# Side-chain requirements of a nanobody against a Spo0A homolog

The target is a stage 0 sporulation protein A homolog from Eubacteriales, and the sequence considered may represent a single domain. The binder, a nanobody (VHH), is modelled against a site formed by helices and their neighbouring loops. All structures and binding effects described here are computed predictions, and experiments might show otherwise.

Target sequence: MKKILLIDDNDTYTWCLQKYLQHRGYPVKTACTLKEARAAIQEEIPLVVCCDLDLPDGSGMDFLDEVRATDKEMPFILASCHDKDDYEQEAKRRGVTLCMDKMKGLLLQDKLVEYAYRQLSGEKKKTLTGRGFRALSCITD

Starting nanobody: QVQLVETGGGLVQPGGSLRLSCTASGFTFRLYALTWYRQAPGKQRELVAVIFRGIDYANYTDSVRGRFTISRDNTKNMVYLQMNSLKPEDTAVYYCNVLLSDSWGQGTQVTVSS

Modelled complex:
């Protein structure tokens, strides 16, 4: 089962976001470092990646390059406490899906759910399009 | 910038209850997850509870689950922590905050002692 991959070294933030996403019905894998993130992607292709811009062992921007070398379509969100105007143009040139402000991070949670839903809907498009995340699970429950 | 004022702490016997309040300003309150943390003497500050916007989803660390309840009032920019069945290990300074904020208030002391 594909999981949302959260790559962030702030344990409290990661725990809070993971619990929210799990409550919304999405399985989550966490990584505190890029080394752990690389291992997680090798083990299983994630549904969506949310990667902090600054990690103890490197930059989320460089990890974006690594992912884009082999997968141009995987949803990849860069998140930071920095103003996104400071890094967004560079990230777009490297093929980021979206840049988000972690301090407004609960909007980030909504975007993670949105992209996870789109990925699942894309996979179900070949068999059924009648069930949408928005039509069934997000709206009614 | 962000300002947080915690109140409602005090001395209470084991098994007792307290209700903490936090007034928040300097940001659009309703858009943010609010948290309670605590710091016991000689320990690191630790998360106690979180309440999210938009869904009223709350969660708790295992040590307080079932005894503490976090709530918020978006019209008054207030976050609360109802603490029941208090134990000596709940003794700490309690802080509220916006998730990810590094701006801390003075906190409010809770002491559970027989």
């Amino acid at each position: 089962m594909k999981k949302i991959l959260l790559i962030d070294d702030n344990d409290t933030y990661t725990w809070c976001l993971q619990k929210y996403l799990q409550h919304r019905g999405y399985p989550v894998k966490t990584a505190c470092t890029l080394k752990e993130a690389r291992a997680a992607i090798q083990e299983e292709i994630p549904l969506v990646v949310c990667c902090d811009l600054d990690l103890p062992d490197g930059s989320g921007m460089d990890f974006l390059d690594e992912v884009r070398a082999t997968d141009k379509e995987m949803p990849f969100i860069l998140a930071s406490c920095h103003d996104k105007d400071d890094y967004e143009q560079e990230a777009k040139r490297r093929g980021v899906t979206l840049c988000m402000d972690k301090m407004k991070g609960l909007l980030l949670q909504d975007k993670l759910v949105e992209y996870a839903y789109r990925q699942l809907s894309g996979e179900k498009k070949k068999t059924l399009t009648g069930r949408g995340f928005r039509a069934l699970s997000c709206i009614t429950d | 910038q962000v300002q947080l004022v915690e109140t409602g702490g005090g001395l209470v016997q084991p098994g007792g209850s307290l209700r903490l309040s936090c007034t928040a300003s300097g940001f659009t309150f309703r858009l943010y997850a609010l948290t309670w943390y605590r710091q016991a003497p000689g320990k690191q500050r630790e998360l106690v509870a979180v309440i999210f916007r938009g869904i009223d989803y709350a969660n708790y660390t295992d040590s307080v689950r079932g005894r503490f309840t976090i709530s918020r009032d978006n019209t008054k920019n207030m976050v609360y922590l109802q603490m029941n069945s208090l134990k000596p290990e709940d003794t700490a300074v309690y802080y509220c905050n916006v998730l990810l904020s590094d701006s801390w208030g003075q906190g409010t002391q809770v002491t559970v002692s027989s």

Numbering is sequential along each chain and follows no antibody scheme. Initially, the binder's CDR2 lies against target Trp15, Cys16, Tyr20 and His23 and reaches across to Leu106, Gln109 and Asp110. CDR1 meets target Met103, Lys104 and Leu106, while CDR3 covers Tyr13, Cys16, Lys102 and Met103. The framework rests on target Thr12 and Trp15. Each variant is built on and compared with the parent sequence, meaning the best design up to that point.

## Contacts across the CDR loops

Predicted affinity following p.Leu100Val and p.Ser101Glu turns out essentially unchanged. The smaller valine keeps leucine's contacts with target Tyr13, Lys102 and Met103. Binder position 101 trades a glancing contact with target Met103 for one with Asn10, and binder Asp102 settles against Met103. The packing seems largely conserved, and neither mutation is retained.

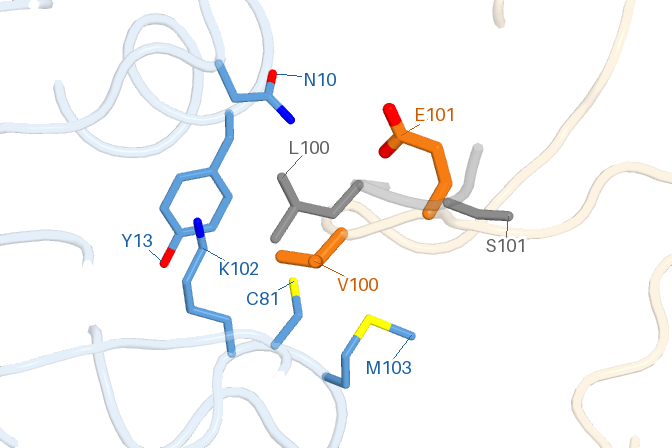
Mutations p.Leu100Val and p.Ser101Glu near target Asn10, Tyr13, Lys102 and Met103, with old side chains gray, new ones orange and target residues blue. In every panel, a dashed line is a polar contact in that particular model; only those that persist from model to model count as bonds in the text.

As a result of p.Phe52Tyr, computed affinity increases greatly. Phenylalanine lies against target Cys16, Tyr20, Leu106 and Gln109. Tyrosine keeps the Cys16 and Tyr20 contacts and adds a hydrogen bond to the Cys16 backbone, while binder Tyr57 loses touch with Tyr20. Anchoring the ring through its hydroxyl plausibly outweighs the lost packing. This variant becomes the parent sequence.

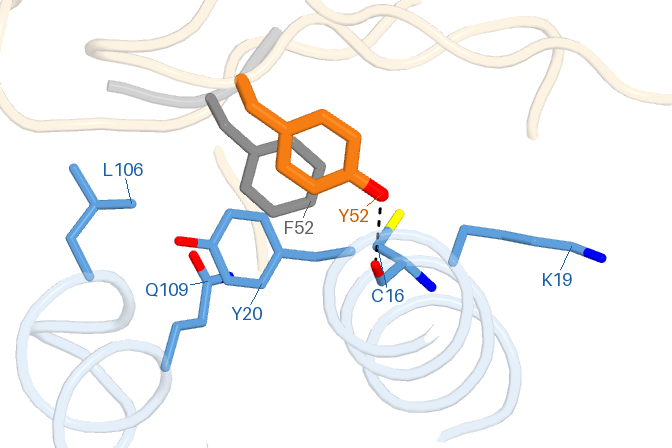
Mutation p.Phe52Tyr among target Cys16, Tyr20, Leu106 and Gln109.

The binder bearing p.Arg30Ser and p.Ala33Asn is predicted to stick to the target better than the parent sequence. Position 30 has no stable contact before or after. Ala33 also lacks one in this parent, whereas asparagine hydrogen-bonds to target Gln109. Amides make good partners for one another, so this bond is a plausible explanation, although the pair's effects are not separated. Both mutations are carried forward.

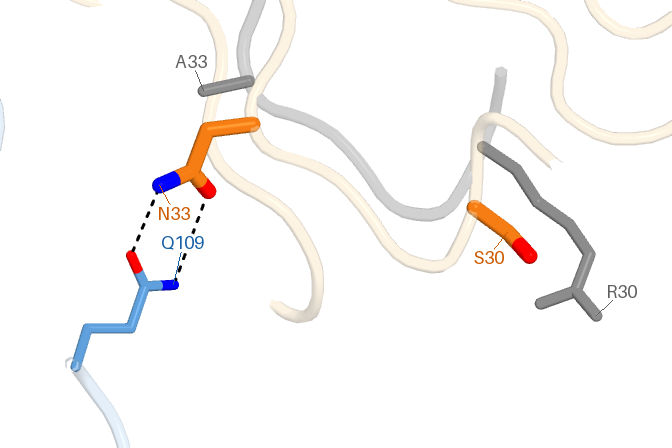
Mutations p.Ala33Asn and p.Arg30Ser, shown with target Gln109.

## The binder's interface tyrosines

Following p.Tyr57Thr, modelled affinity turns out lower. Threonine preserves tyrosine's contact with target His23 and adds a hydrogen bond to it, while binder Arg53 gains packing against target Leu106. A broad aromatic ring may suit the histidine better than a small polar group, whose hydrogen bond must compete with water. Tyr57 stays.

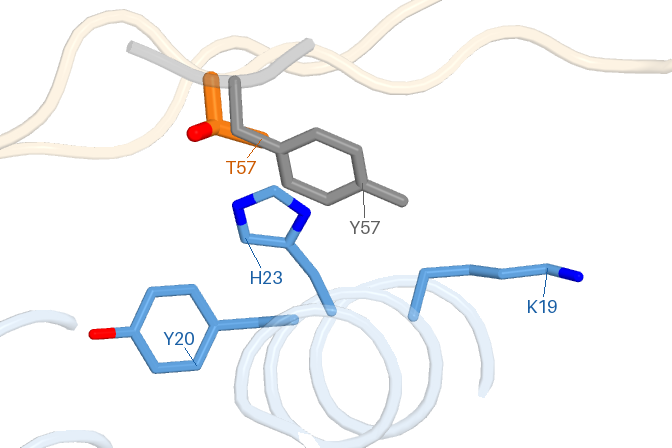
Mutation p.Tyr57Thr beside target Lys19, Tyr20 and His23.

As a result of p.Tyr32Glu and p.Tyr52Met, predicted affinity decreases sharply. In the parent, Tyr32 hydrogen-bonds to the backbone of target Lys104 and rests on Lys104 and Gly105; glutamate merely grazes Leu106. Met52 still meets target Tyr20 but gives up both the packing and the hydrogen bond at Cys16. Binder Tyr37 also leaves target Thr12. Either mutation or both could be responsible, and the pair is discarded.

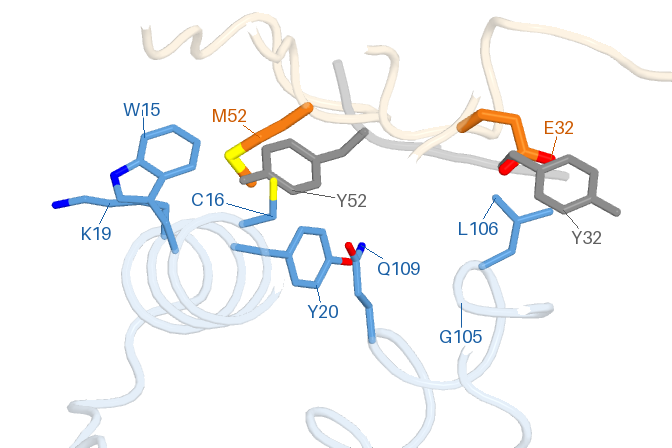
Mutations p.Tyr52Met and p.Tyr32Glu with target Cys16, Tyr20, Gly105 and Leu106.

The nanobody bearing p.Tyr57Gln is expected to bind far worse than the parent sequence. Glutamine still touches target His23. Elsewhere, binder Tyr32 gains contact with target Met103, and binder Tyr37 loses Thr12. As with threonine, simply reaching the histidine appears insufficient, and a flexible amide may be a poor substitute for a rigid ring. The parent is kept.

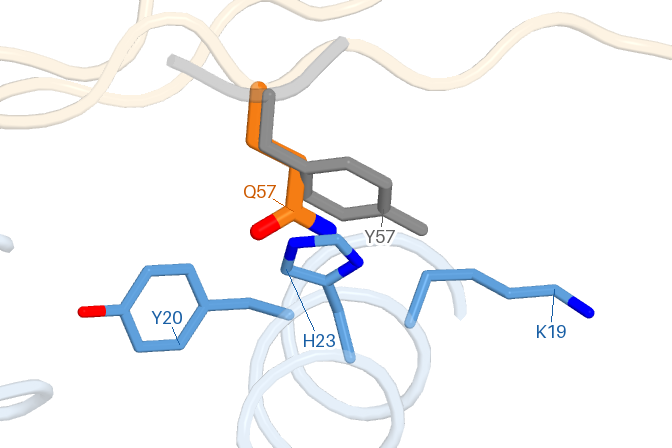
Mutation p.Tyr57Gln near target Lys19, Tyr20 and His23.

## The target's Met103 loop and Cys16 helix

Computed affinity following p.Leu100Glu turns out about the same. Glutamate keeps target Lys102 and Met103 as partners but exchanges Tyr13 for Gly105, and no salt bridge to the lysine appears. Binder Leu47 and Arg53 pick up target Cys16 and Leu106 respectively, while binder Tyr32 loses its packing against Lys104. These shifts may offset one another, and the mutation is not adopted.

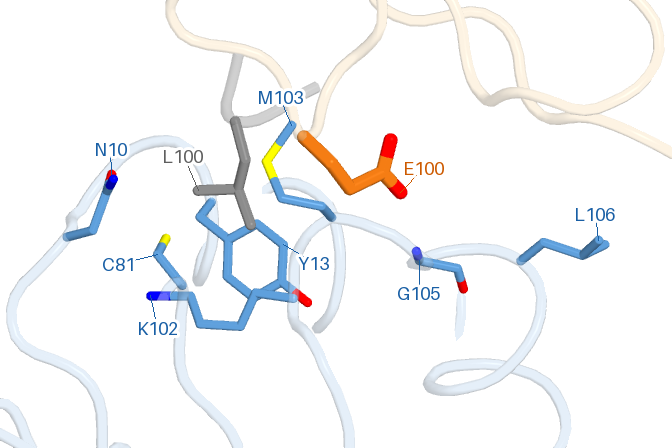
Mutation p.Leu100Glu among target Tyr13, Lys102, Met103 and Gly105.

With p.Val50Met, predicted affinity decreases steeply. Both side chains sit against target Cys16, so the contacts do not explain the loss. One possibility is that long, flexible methionine fits poorly in a space suited to a compact, branched residue. Val50 remains.

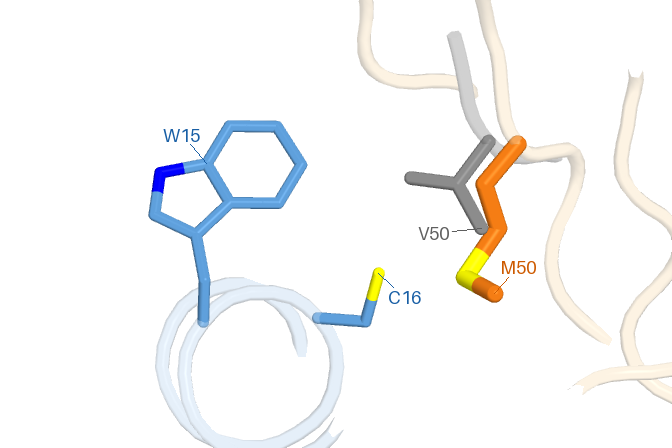
Mutation p.Val50Met beside target Trp15 and Cys16.

The binder bearing p.Asn33Ala and p.Tyr57Leu is modelled as holding the target far less well than the parent sequence. Alanine forfeits the hydrogen bond to target Gln109. Leucine keeps the contact with target His23 and adds Tyr20, but offers no aromatic face. The result fits a role for either Asn33 or Tyr57 without apportioning the loss, and both are retained.

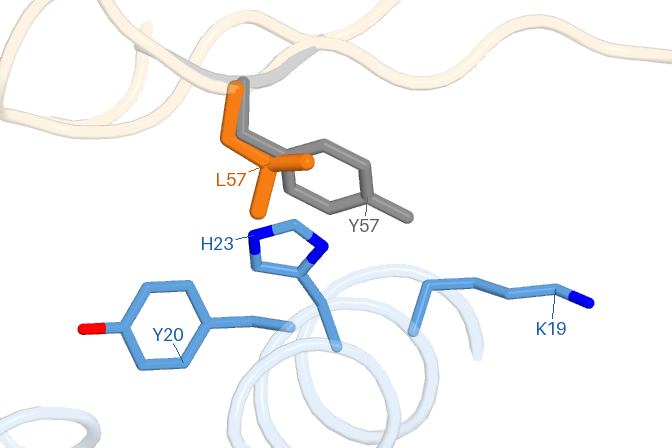
Mutation p.Tyr57Leu with target Lys19, Tyr20 and His23.

## The target segment from Gly105 to Asp110

Predicted affinity following p.Arg53Ala turns out much higher. Arginine forms a salt bridge with target Asp110 and lies against Leu107, whereas alanine contacts Leu106. Binder Leu31 now makes backbone-to-backbone hydrogen bonds with target Gly105 and Leu106 and takes over the packing against Leu107. Removing the bulky side chain probably lets CDR1 settle onto this segment, a gain that seems to exceed the value of the salt bridge. The variant becomes the parent sequence.

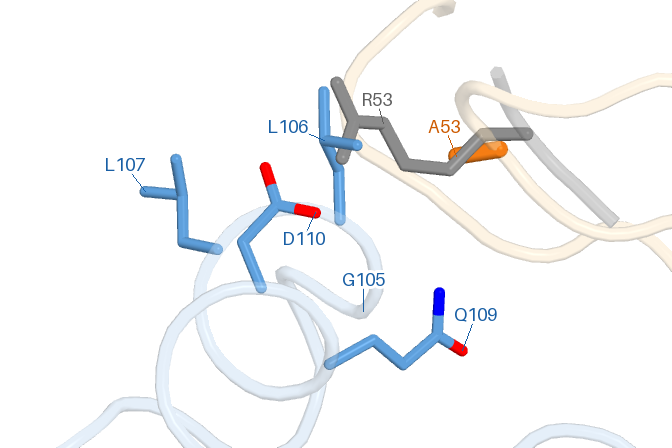
Mutation p.Arg53Ala near target Gly105, Leu106, Leu107 and Asp110.

After p.Leu31Glu and p.Leu100Gly, computed affinity holds roughly steady. Glu31 keeps the backbone bond to target Leu106, loses that to Gly105, and shifts its packing from Leu107 to Leu106. Leu100 in this parent contacts target Tyr13, Cys81, Lys102 and Met103, a patch that glycine only brushes. Binder Val98 and Ser101 come to rest on Met103, perhaps compensating. Neither mutation is carried forward.

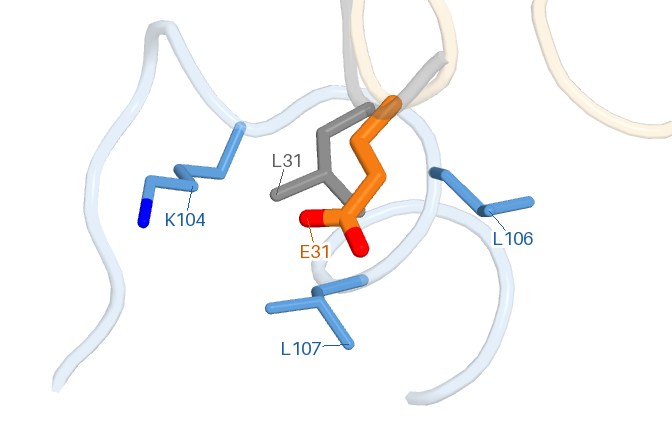
Mutation p.Leu31Glu beside target Lys104, Leu106 and Leu107.

## The surface around target Tyr13, Cys16 and Gly105

The binder bearing p.Leu100Thr is predicted to stick about as well as the parent sequence. Threonine maintains contact with target Tyr13 and Lys102 but relinquishes Cys81 and Met103. This suggests that leucine's additional hydrophobic reach contributes little. The parent stands.

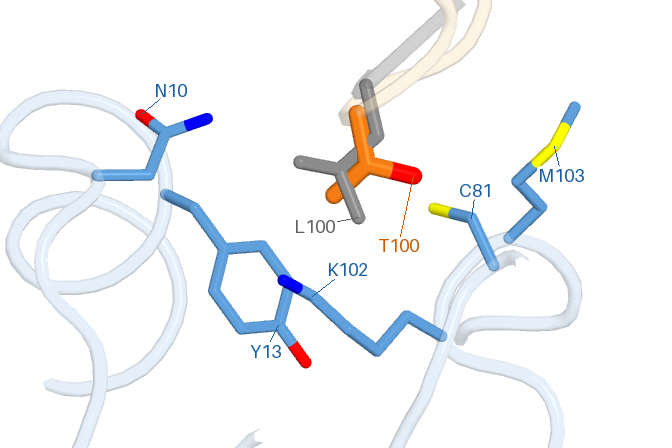
Mutation p.Leu100Thr among target Tyr13, Cys81, Lys102 and Met103.

Modelled affinity following p.Val50Ile turns out practically unchanged. Isoleucine meets target Cys16 as valine does. Both branch at the beta carbon, unlike methionine, so the position may accept a little extra volume provided that this shape is preserved. With no clear gain, valine is kept.

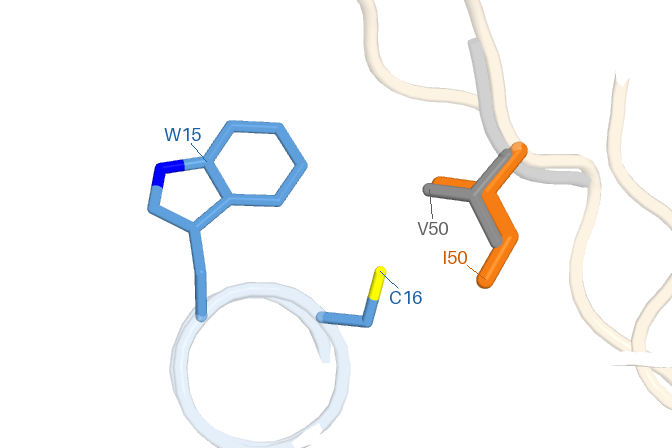
Mutation p.Val50Ile next to target Trp15 and Cys16.

As a result of p.Asn33Leu, expected affinity decreases greatly. Leucine resembles asparagine in size but cannot form its hydrogen bond to target Gln109, and lies against Gly105 instead. This single mutation isolates position 33 and supports the inference that the target glutamine needs a polar partner. Asn33 stays.

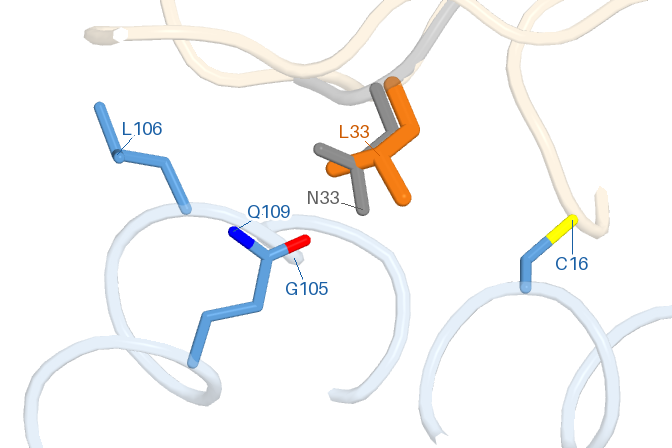
Mutation p.Asn33Leu with target Cys16, Gly105, Leu106 and Gln109.

The nanobody bearing p.Leu31Ile and p.Leu100Ala is computed to bind about as well as the parent sequence. Ile31 preserves the backbone bonds to target Gly105 and Leu106, while its packing moves from Leu107 to Lys104 and Leu106. Ala100 loses target Cys81 but keeps Tyr13, Lys102 and Met103. Binder Val98 and Ser101 gain contact with Met103, and binder Ala53 parts from Leu106. Reliance on main-chain bonding may explain the tolerance at position 31. The pair is not adopted.

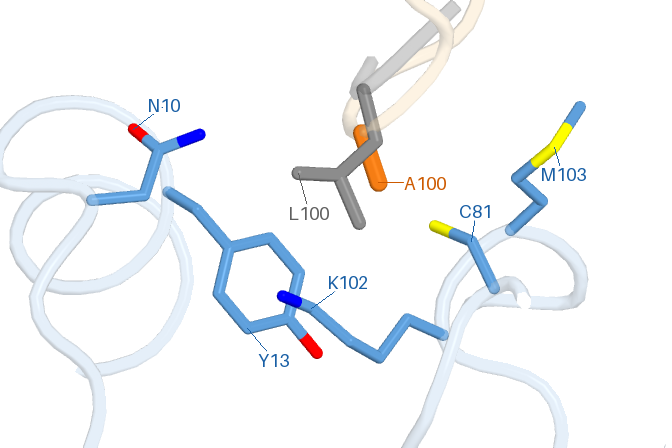
Mutation p.Leu100Ala near target Tyr13, Cys81, Lys102 and Met103.

Predicted affinity following p.Val98Met and p.Leu99Tyr turns out lower. Methionine makes fuller contact with target Met103, which valine only skims, and tyrosine keeps leucine's partners, target Tyr13 and Cys16. The contacts offer no clear cause. The larger side chains may crowd the interface, but neither can be singled out, and both are rejected.

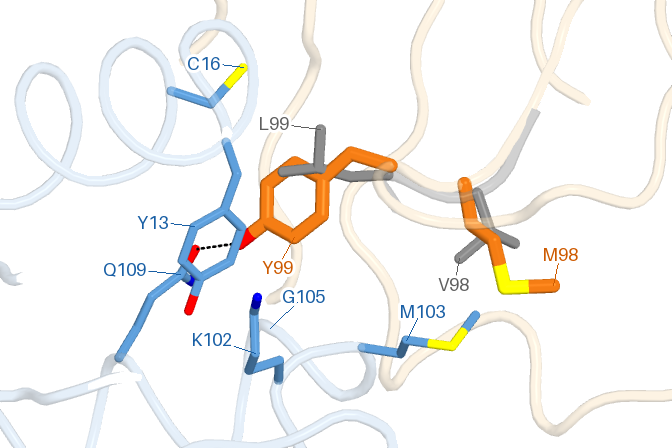
Mutations p.Leu99Tyr and p.Val98Met with target Tyr13, Cys16 and Met103.

## The interface as a whole

The best design combines p.Arg30Ser, p.Ala33Asn, p.Phe52Tyr and p.Arg53Ala, and is predicted to bind far better than the starting nanobody.

Final sequence: QVQLVETGGGLVQPGGSLRLSCTASGFTFSLYNLTWYRQAPGKQRELVAVIYAGIDYANYTDSVRGRFTISRDNTKNMVYLQMNSLKPEDTAVYYCNVLLSDSWGQGTQVTVSS

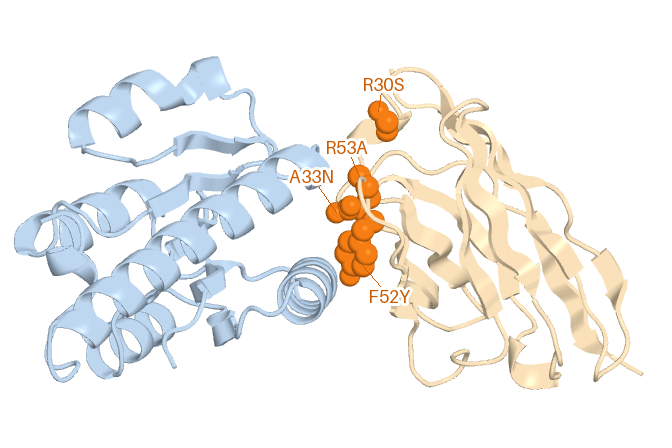
The final complex, with the target pale blue, the binder pale orange and side chains that differ from the start as orange spheres.

The predictions favor a binder that combines close packing with well-placed hydrogen bonds. In CDR2, they call for tyrosine at position 52 to bond to the target Cys16 backbone, tyrosine at 57 against target His23, and valine or isoleucine at 50. A small residue at 53 appears to let the backbone of binder residue 31 pair with target Gly105 and Leu106. In CDR1, asparagine at 33 supplies a partner for target Gln109. Binder Tyr32, Val98 and Leu99 are reasonably left alone, although the evidence comes only from paired mutations. Binder Tyr37, Leu47, Ile55 and Asn59 complete the interface, with their preferences untested.

Binder positions 31 and 100 accept varied side chains without evident benefit. The changes to avoid, on these predictions, are methionine at 50, loss of the tyrosine hydroxyl at 52, bulky arginine at 53, nonaromatic replacements at 57, and a nonpolar side chain at 33 that leaves target Gln109 without its hydrogen bond to the binder.